Q: An arginine on a helix of this target, an archaeal THUMP domain-containing protein, meets both greasy and acidic side chains of a 67-residue minibinder.

The target is: MPLTDFNLLITTSRGNEDEACSEAWFLLGELGDRESIVEKTGVLGLVAAKTKLNPFDVVRRLRAVLSERPYEFRYISRVIPIETVVRTNLDEIRETVERLSEKILEDETFRVTVEKRHTELSSRKIIEAAAAPIDRKVDLENPDKIVLIEVLGGLTGISVIRPEDILSVVKERR

The starting binder is: QNFSIAKQAQIALQLTYEFANAPIPSKEDARDVLEILEDPKLVEILKAEMGDSYDKQKAKSKRVIAQ

The two are predicted to dock like this:
């Protein structure tokens, strides 16, 4: 995939990737970005986008669109904000999470979530790398923050998010 | 690069949580989970924290390895 600095991951049903690309481009255009890049990742059901808009604001604003005009969401299942893309290796994951972990406040809890595609890295080693720099309490069921690690072959997208920062169309449709 | 016992337990809990929720668990992950669940330094901590899930995940890891 040529897009190496995406700030959104978008899921769809397998086989609907082209349609999800067009839908995502249209929706980002409605929010004011007509120059977004939206591409298939080579992973079935997964599309990546680069927008000039803040990806967390995109999710918030798309949630409002879903409430008002649900028929505009025909293919997209989830919209996931990505803060940083690094090469897939444990040192870059650890260093990136160390920087982003400032978003986890002293009294907050966290969980690491890992999604792997096309990699030989073990989940254990990824979780060790991501959790090592974080000195906060873990809450698996009800975390205040999620350290999201999205591995796509040689690229890894990393975000520190609240659970509600992912738009889940099926769950949130009226 | 040694983690404290508390940190090792937190990492173990996160790994077993990911494994429990994996729709298609790998043999490599299953071997890692089994190794952690049988680590003498962690067993009592993990049983206390996981409750009934401890035996479930141990059995699941063995089934995945055997496939």
């Amino acid at each position: 995939m040529p897009l190496t600095d995406f700030n959104l991951l978008i899921t769809t049903s397998r086989g609907n990737e082209d349609e999800a690309c067009s839908e995502a481009w249209f929706l980002l255009g409605e929010l004011g970005d007509r120059e977004s890049i939206v591409e298939k990742t080579g992973v079935l059901g997964l599309v990546a986008a680069k927008t000039k808009l803040n990806p967390f604001d995109v999710v918030r604003r798309l949630r409002a669109v879903l409430s008002e005009r649900p028929y505009e969401f025909r293919y997209i299942s989830r919209v996931i904000p990505i803060e940083t893309v690094v090469r897939t290796n444990l040192d870059e994951i650890r260093e990136t999470v160390e920087r982003l972990s400032e978003k986890i406040l002293e009294d907050e809890t966290f969980r690491v979530t890992v999604e792997k595609r096309h990699t030989e890295l073990s989940s254990r080693k990824i979780i060790e790398a991501a959790a090592a720099p974080i000195d906060r309490k873990v809450d698996l069921e009800n975390p205040d923050k999620i350290v999201l690690i999205e591995v796509l072959g040689g690229l890894t997208g990393i975000s520190v998010i609240r659970p509600e920062d992912i738009l889940s169309v099926v769950k949130e449709r009226r | 690069q040694n983690f404290s016992i508390a940190k090792q337990a937190q990492i173990a809990l996160q790994l077993t949580y990911e494994f429990a929720n994996a729709p298609i668990p790998s043999k490599e992950d299953a071997r890692d989970v089994l190794e952690i669940l049988e680590d003498p330094k962690l067993v009592e901590i993990l049983k206390a924290e996981m409750g009934d899930s401890y035996d479930k995940q141990k059995a699941k890891s063995k089934r995945v390895i055997a496939q």

How do they fit together?

A: That arginine is Arg124; residues numbered above 100 here are all the target's. The binder's first helix lies between that target helix and a strand carrying Val112, while its second passes over Arg124. All the structures and binding effects are computed predictions, with none measured in a laboratory. Each mutant is compared with the baseline, the best design so far.

Q: The binder's Phe3, in a loop, rests on Glu128 and Ala132. If F3Y were made, would you call the result a stronger or weaker binder?

A: Stronger, by prediction, and it becomes the baseline. Tyr3 rests on Ala132 with no new hydrogen bond, so the contacts leave the gain unexplained.

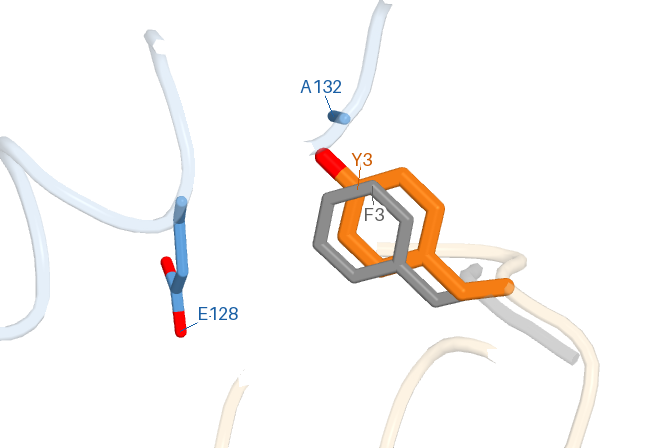
F3Y, with the old side chain gray, the new one orange, and target residues Glu128 and Ala132 blue. Only one of the repeated predictions is pictured each time, with dashes for its possible hydrogen bonds; the discussion ignores those that don't recur across predictions.

Q: Glu18 in the binder's first helix touches Thr113 and Ile127, and Ile36 in its second touches Arg124. Would E18Q/I36F likely compromise the hold on the target?

A: Unlikely; the predicted hold tightens, and both mutations are kept. Gln18 meets Val114 and hydrogen-bonds to its backbone, and Phe36 lies against Arg124, though the binder's Asp29 loses its salt bridge to Lys116 and its bond to the Ser123 backbone. Either mutation could supply the gain.

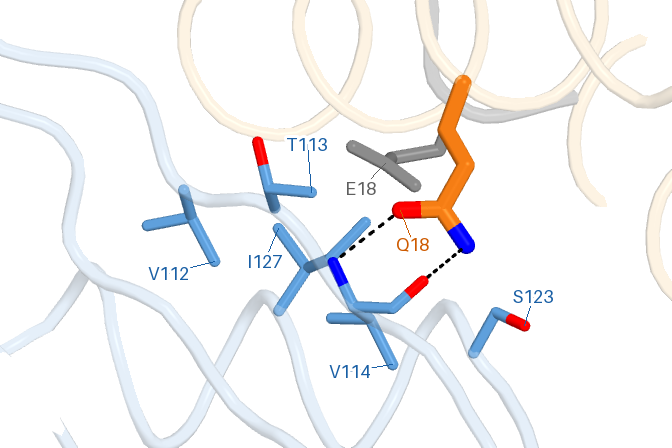
E18Q beside the target's Thr113, Val114 and Ile127.

Q: Asp29, in the second helix, still hydrogen-bonds to Ser123, and Phe36 leans on Arg124. Is binding diminished in the D29A/F36Y mutant?

A: Yes, predicted binding is greatly diminished. Ala29 has no lasting contact, while Tyr36 stays on Arg124 and hydrogen-bonds to Glu128, and the binder's Asp32 gains a salt bridge to Arg124. The cost may lie in the lost Ser123 bond, the added hydroxyl, or both.

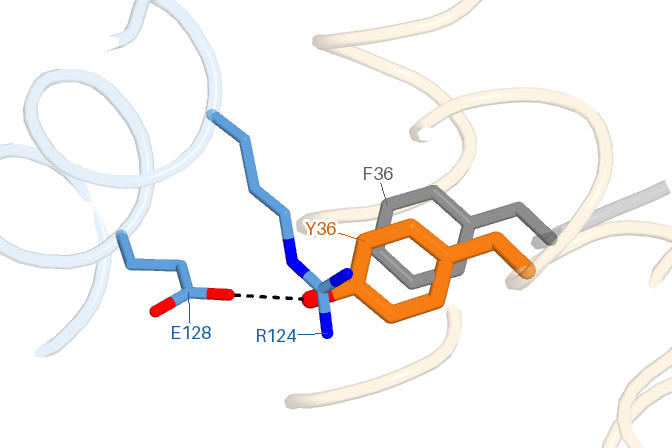
F36Y with the target's Arg124 and Glu128.

Q: In this baseline Tyr3 touches Glu128 and Ala132. Would reverting it with Y3F give a stronger or weaker binder?

A: Neither; the prediction is comparable, so Tyr3 stays. Phe3 touches the same residues, suggesting that the hydroxyl matters little in this background.

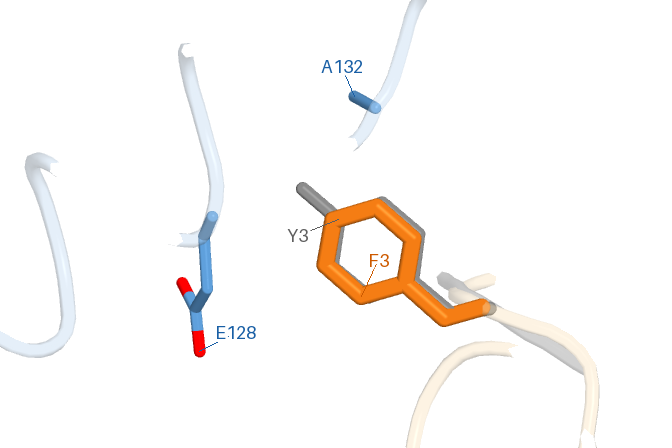
Y3F with the target's Glu128 and Ala132.

Q: Would F36K, replacing the ring that lies on Arg124, compromise the hold?

A: Yes, severely in the model. Lys36 only grazes Arg124. The binder's first helix gains some contacts, but Glu28, Asp29 and Glu35 in its second lose theirs with Ser122, Ser123 and Arg124. A positive charge beside the arginine, in place of a broad nonpolar face, probably unsettles that helix.

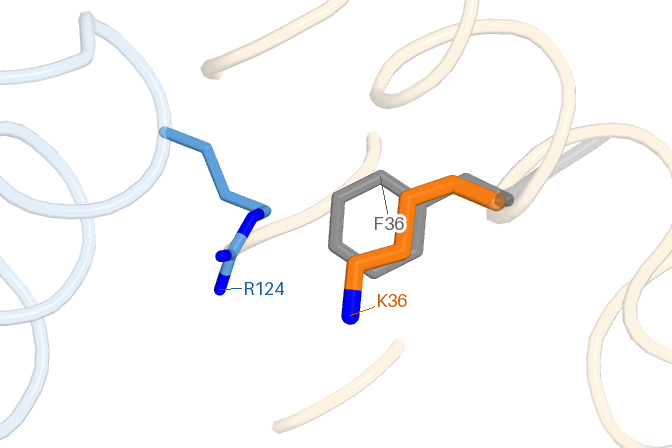
F36K next to the target's Arg124.

Q: Gln14, in the binder's first helix, hydrogen-bonds to the Val112 backbone and touches Val112, Val138 and Leu140; Tyr3 touches Glu128 and Ala132. Is binding diminished in Y3F/Q14I?

A: No; it is predicted to be enhanced, and this is the new baseline. Ile14 nestles among Val112, Ile127 and Val138, Phe3 keeps the same partners, and the binder's Gln10 gains a bond to the Arg136 backbone. Since Y3F alone is neutral, the credit probably goes to Ile14, whose hydrocarbon side chain suits this greasy patch.

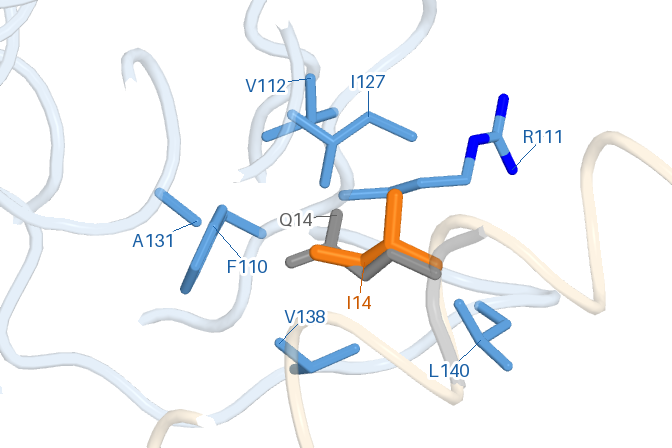
Q14I among the target's Val112, Ile127, Val138 and Leu140.

Q: Besides that bond, Gln10 touches Val138, while Asp29 bonds to Ser123. Would Q10M/D29S make a stronger or weaker binder?

A: Weaker, as computed. Met10 lies against Phe110 and Val138 but loses the backbone bond, and Ser29 makes no stable contact. Either missing hydrogen bond could be responsible.

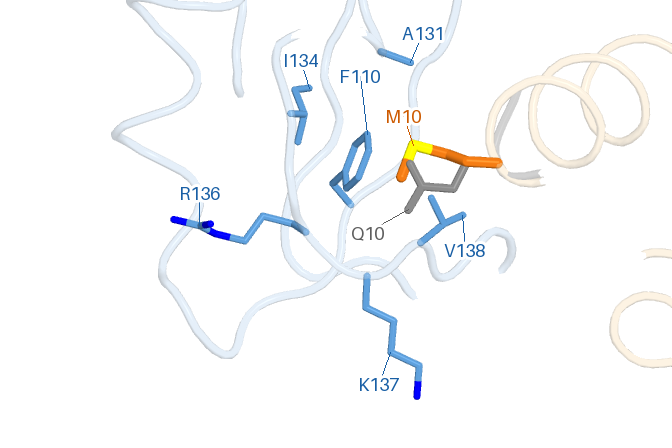
Q10M near the target's Phe110, Arg136 and Val138.

Q: The binder's Glu35 forms a salt bridge with Arg124. Would E35P loosen the hold?

A: Unlikely; the modelled hold stays about the same, and the baseline stands. Pro35 has no regular partner on the target, so the salt bridge appears dispensable, perhaps because water competes for such charges.

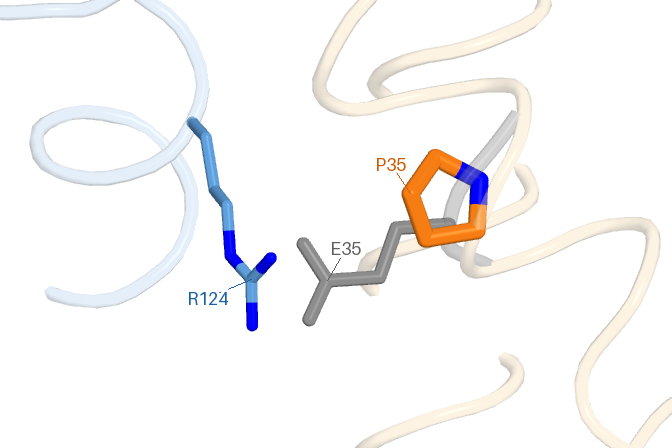
E35P beside the target's Arg124.

Q: Ile11, in the binder's first helix, sits against Glu128. Is binding diminished in I11V?

A: No, it is predicted to be undiminished, though no better, so Ile11 stays. Val11 touches Ile127 and Glu128, and the smaller branched side chain seems to suffice.

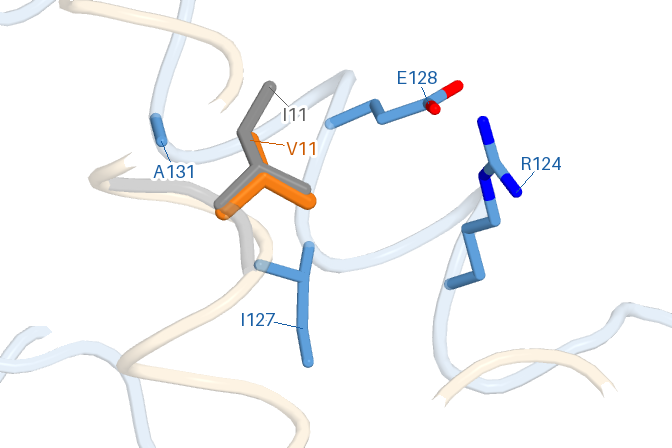
I11V with the target's Ile127 and Glu128.

Q: Gln18 contacts Val114 and bonds to its backbone. With Q18V, would you expect a stronger or weaker binder?

A: Neither; the computed result is comparable, and Gln18 remains. Val18 merely brushes Val112, Val114 and Ile127. Elsewhere the binder's Leu13 reaches Leu140 and its Tyr17 hydrogen-bonds to Arg111, which may offset the lost bond.

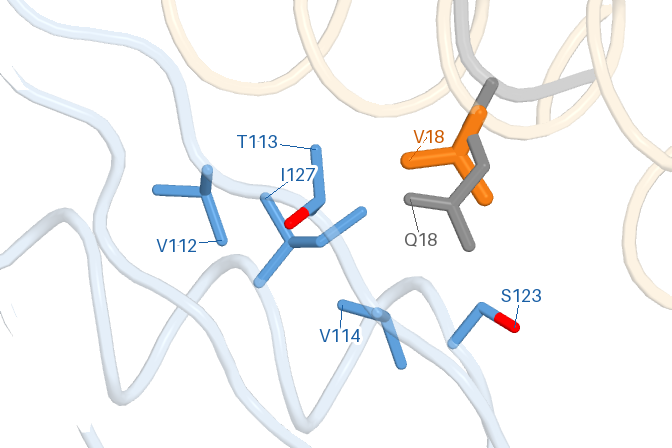
Q18V near the target's Val112, Val114 and Ile127.

Q: Phe3 rests on Glu128 and Ala132, and Ile14 on Val112, Ile127 and Val138. Would F3Y/I14D compromise the hold?

A: Yes, the predicted hold is far weaker. Tyr3 keeps the same partners. Asp14 bonds to the Val112 backbone and touches Val112 and Ile127 but leaves Val138, and Gln10 loses its Arg136 bond. As tyrosine is tolerated at position 3 in earlier designs, burying a charge in the greasy patch is the likelier cause.

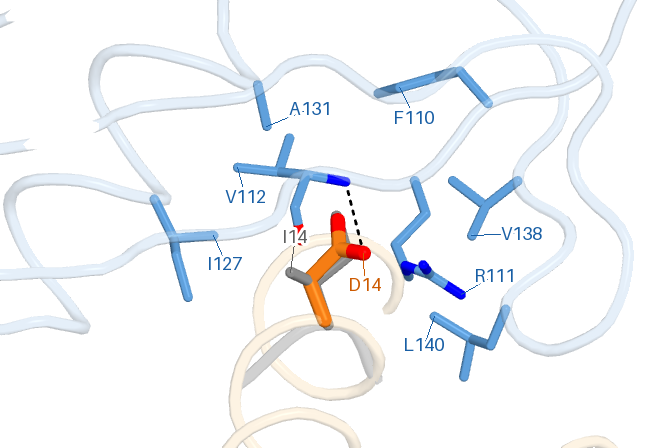
I14D among the target's Val112, Ile127 and Val138.

Q: Ile11 touches Glu128, and Gln18 bonds to Val114. Is binding diminished in I11K/Q18K?

A: Yes, sharply, by prediction. The binder cannot be placed reliably on the target, so there are no contacts to interpret. Lysines flanking the nonpolar patch may be hard to accommodate, but neither can be singled out.

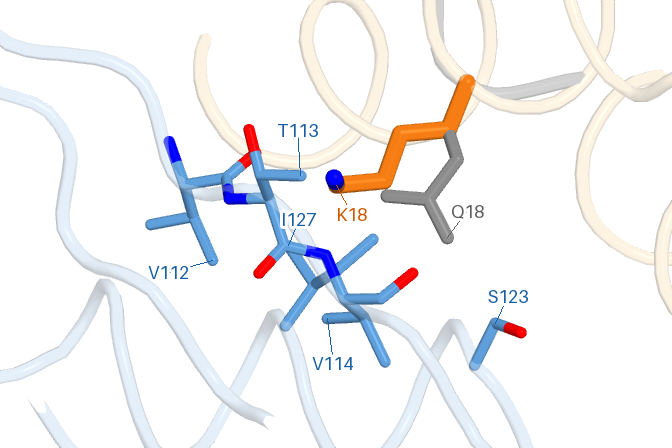
Q18K, with the mutant laid onto the baseline's pose, near the target's Thr113, Val114 and Ile127.

Q: Gln1, in the loop at the binder's tip, just skims Glu128. Would Q1I bind more strongly or more weakly?

A: Neither, in the model, and it is not kept. Ile1 finds no lasting contact, probably being too peripheral to matter.

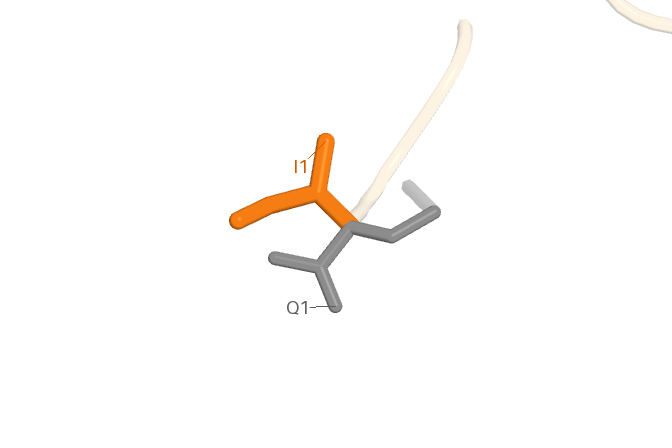
Q1I, with no target residue close enough to be drawn.

Q: The binder's Glu28 lies against Ser122. Would E28F weaken the hold?

A: Unlikely; the expected hold is much the same, and Glu28 stays. Phe28 does not settle on the target, which suggests that the Ser122 contact contributes little.

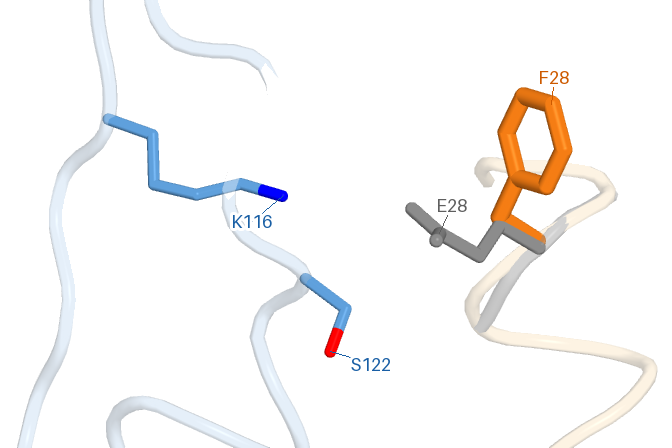
E28F with the target's Lys116 and Ser122.

Q: With Ile14 on Val112, Ile127 and Val138, and Glu28 on Ser122, is binding diminished by I14D/E28S?

A: Yes, computed binding falls steeply. Asp14 bonds to the Val112 backbone and touches Ile127, Ser28 has no consistent partner, and Gln10 again loses its Arg136 bond. Since position 28 tolerates phenylalanine and both Asp14 mutants fare badly, the buried charge is the main suspect.

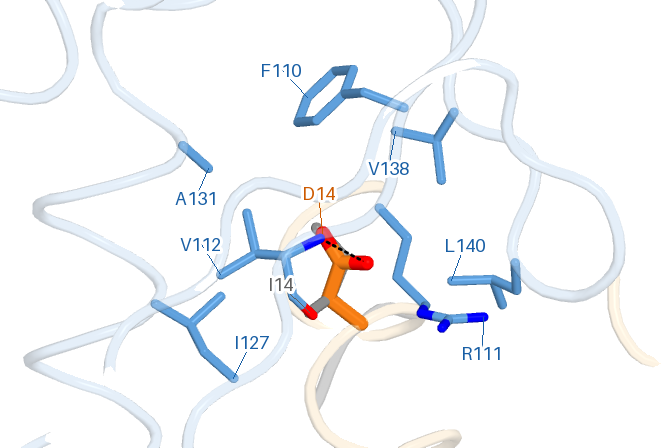
I14D beside the target's Val112, Ile127 and Val138.

Q: Leu13, in the binder's first helix, hardly reaches Leu140. Would L13M give a stronger or weaker binder?

A: Neither; predicted binding is comparable, so Leu13 stays. Met13 does settle against Leu140, but extra contact at this edge apparently adds little.

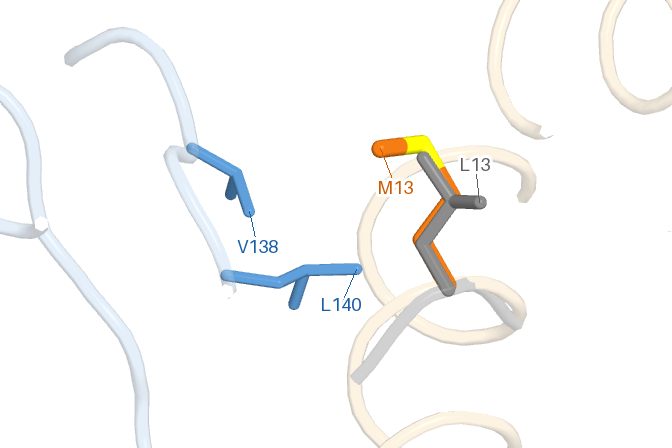
L13M near the target's Val138 and Leu140.

Q: Ile14 meets Val112, Ile127 and Val138, and Glu35 pairs with Arg124. Would I14L/E35Q compromise the hold?

A: Unlikely; the modelled hold is about the same, and the baseline is unchanged. Leu14 covers the same patch plus Arg111, and Gln35 hydrogen-bonds to Arg124. Both seem to preserve enough of the original chemistry.

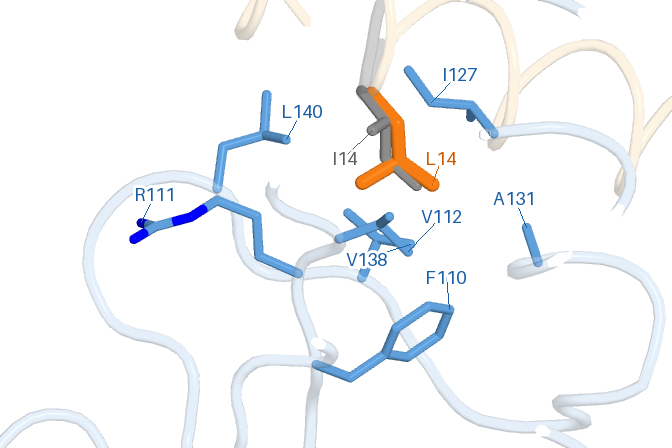
I14L among the target's Arg111, Val112, Ile127 and Val138.

Q: Which design comes out best overall?

A: The one carrying Q14I/E18Q/I36F, with position 3 back to phenylalanine. It is predicted to bind far better than the start, and its interface is modelled with confidence.

Its sequence is: QNFSIAKQAQIALILTYQFANAPIPSKEDARDVLEFLEDPKLVEILKAEMGDSYDKQKAKSKRVIAQ

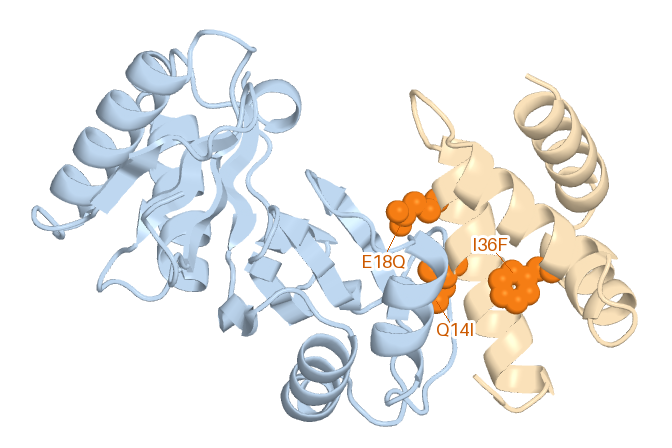
The whole final complex, with the target pale blue, the binder pale orange, and side chains that differ from the start as orange spheres.

Q: What does this target want from a binder?

A: The predictions favor an aliphatic side chain, isoleucine or leucine, at binder position 14, against the target's Val112, Ile127 and Val138. Around it, the binder's Phe3, Ile11, Leu15 and Tyr17 supply packing, while Lys7, Gln10 and Gln18 hydrogen-bond to the target's backbone, although valine serves about as well at 11 or 18. On the second helix, they favor a nonpolar residue such as Phe36 against Arg124, and probably Asp29 bonded to Ser123, though that aspartate is only ever changed alongside another residue. Positions 1, 13, 28 and 35 appear permissive.

They argue against aspartate at 14, lysine at 36, and lysines at 11 and 18 together, as well as the pairs D29A/F36Y and Q10M/D29S.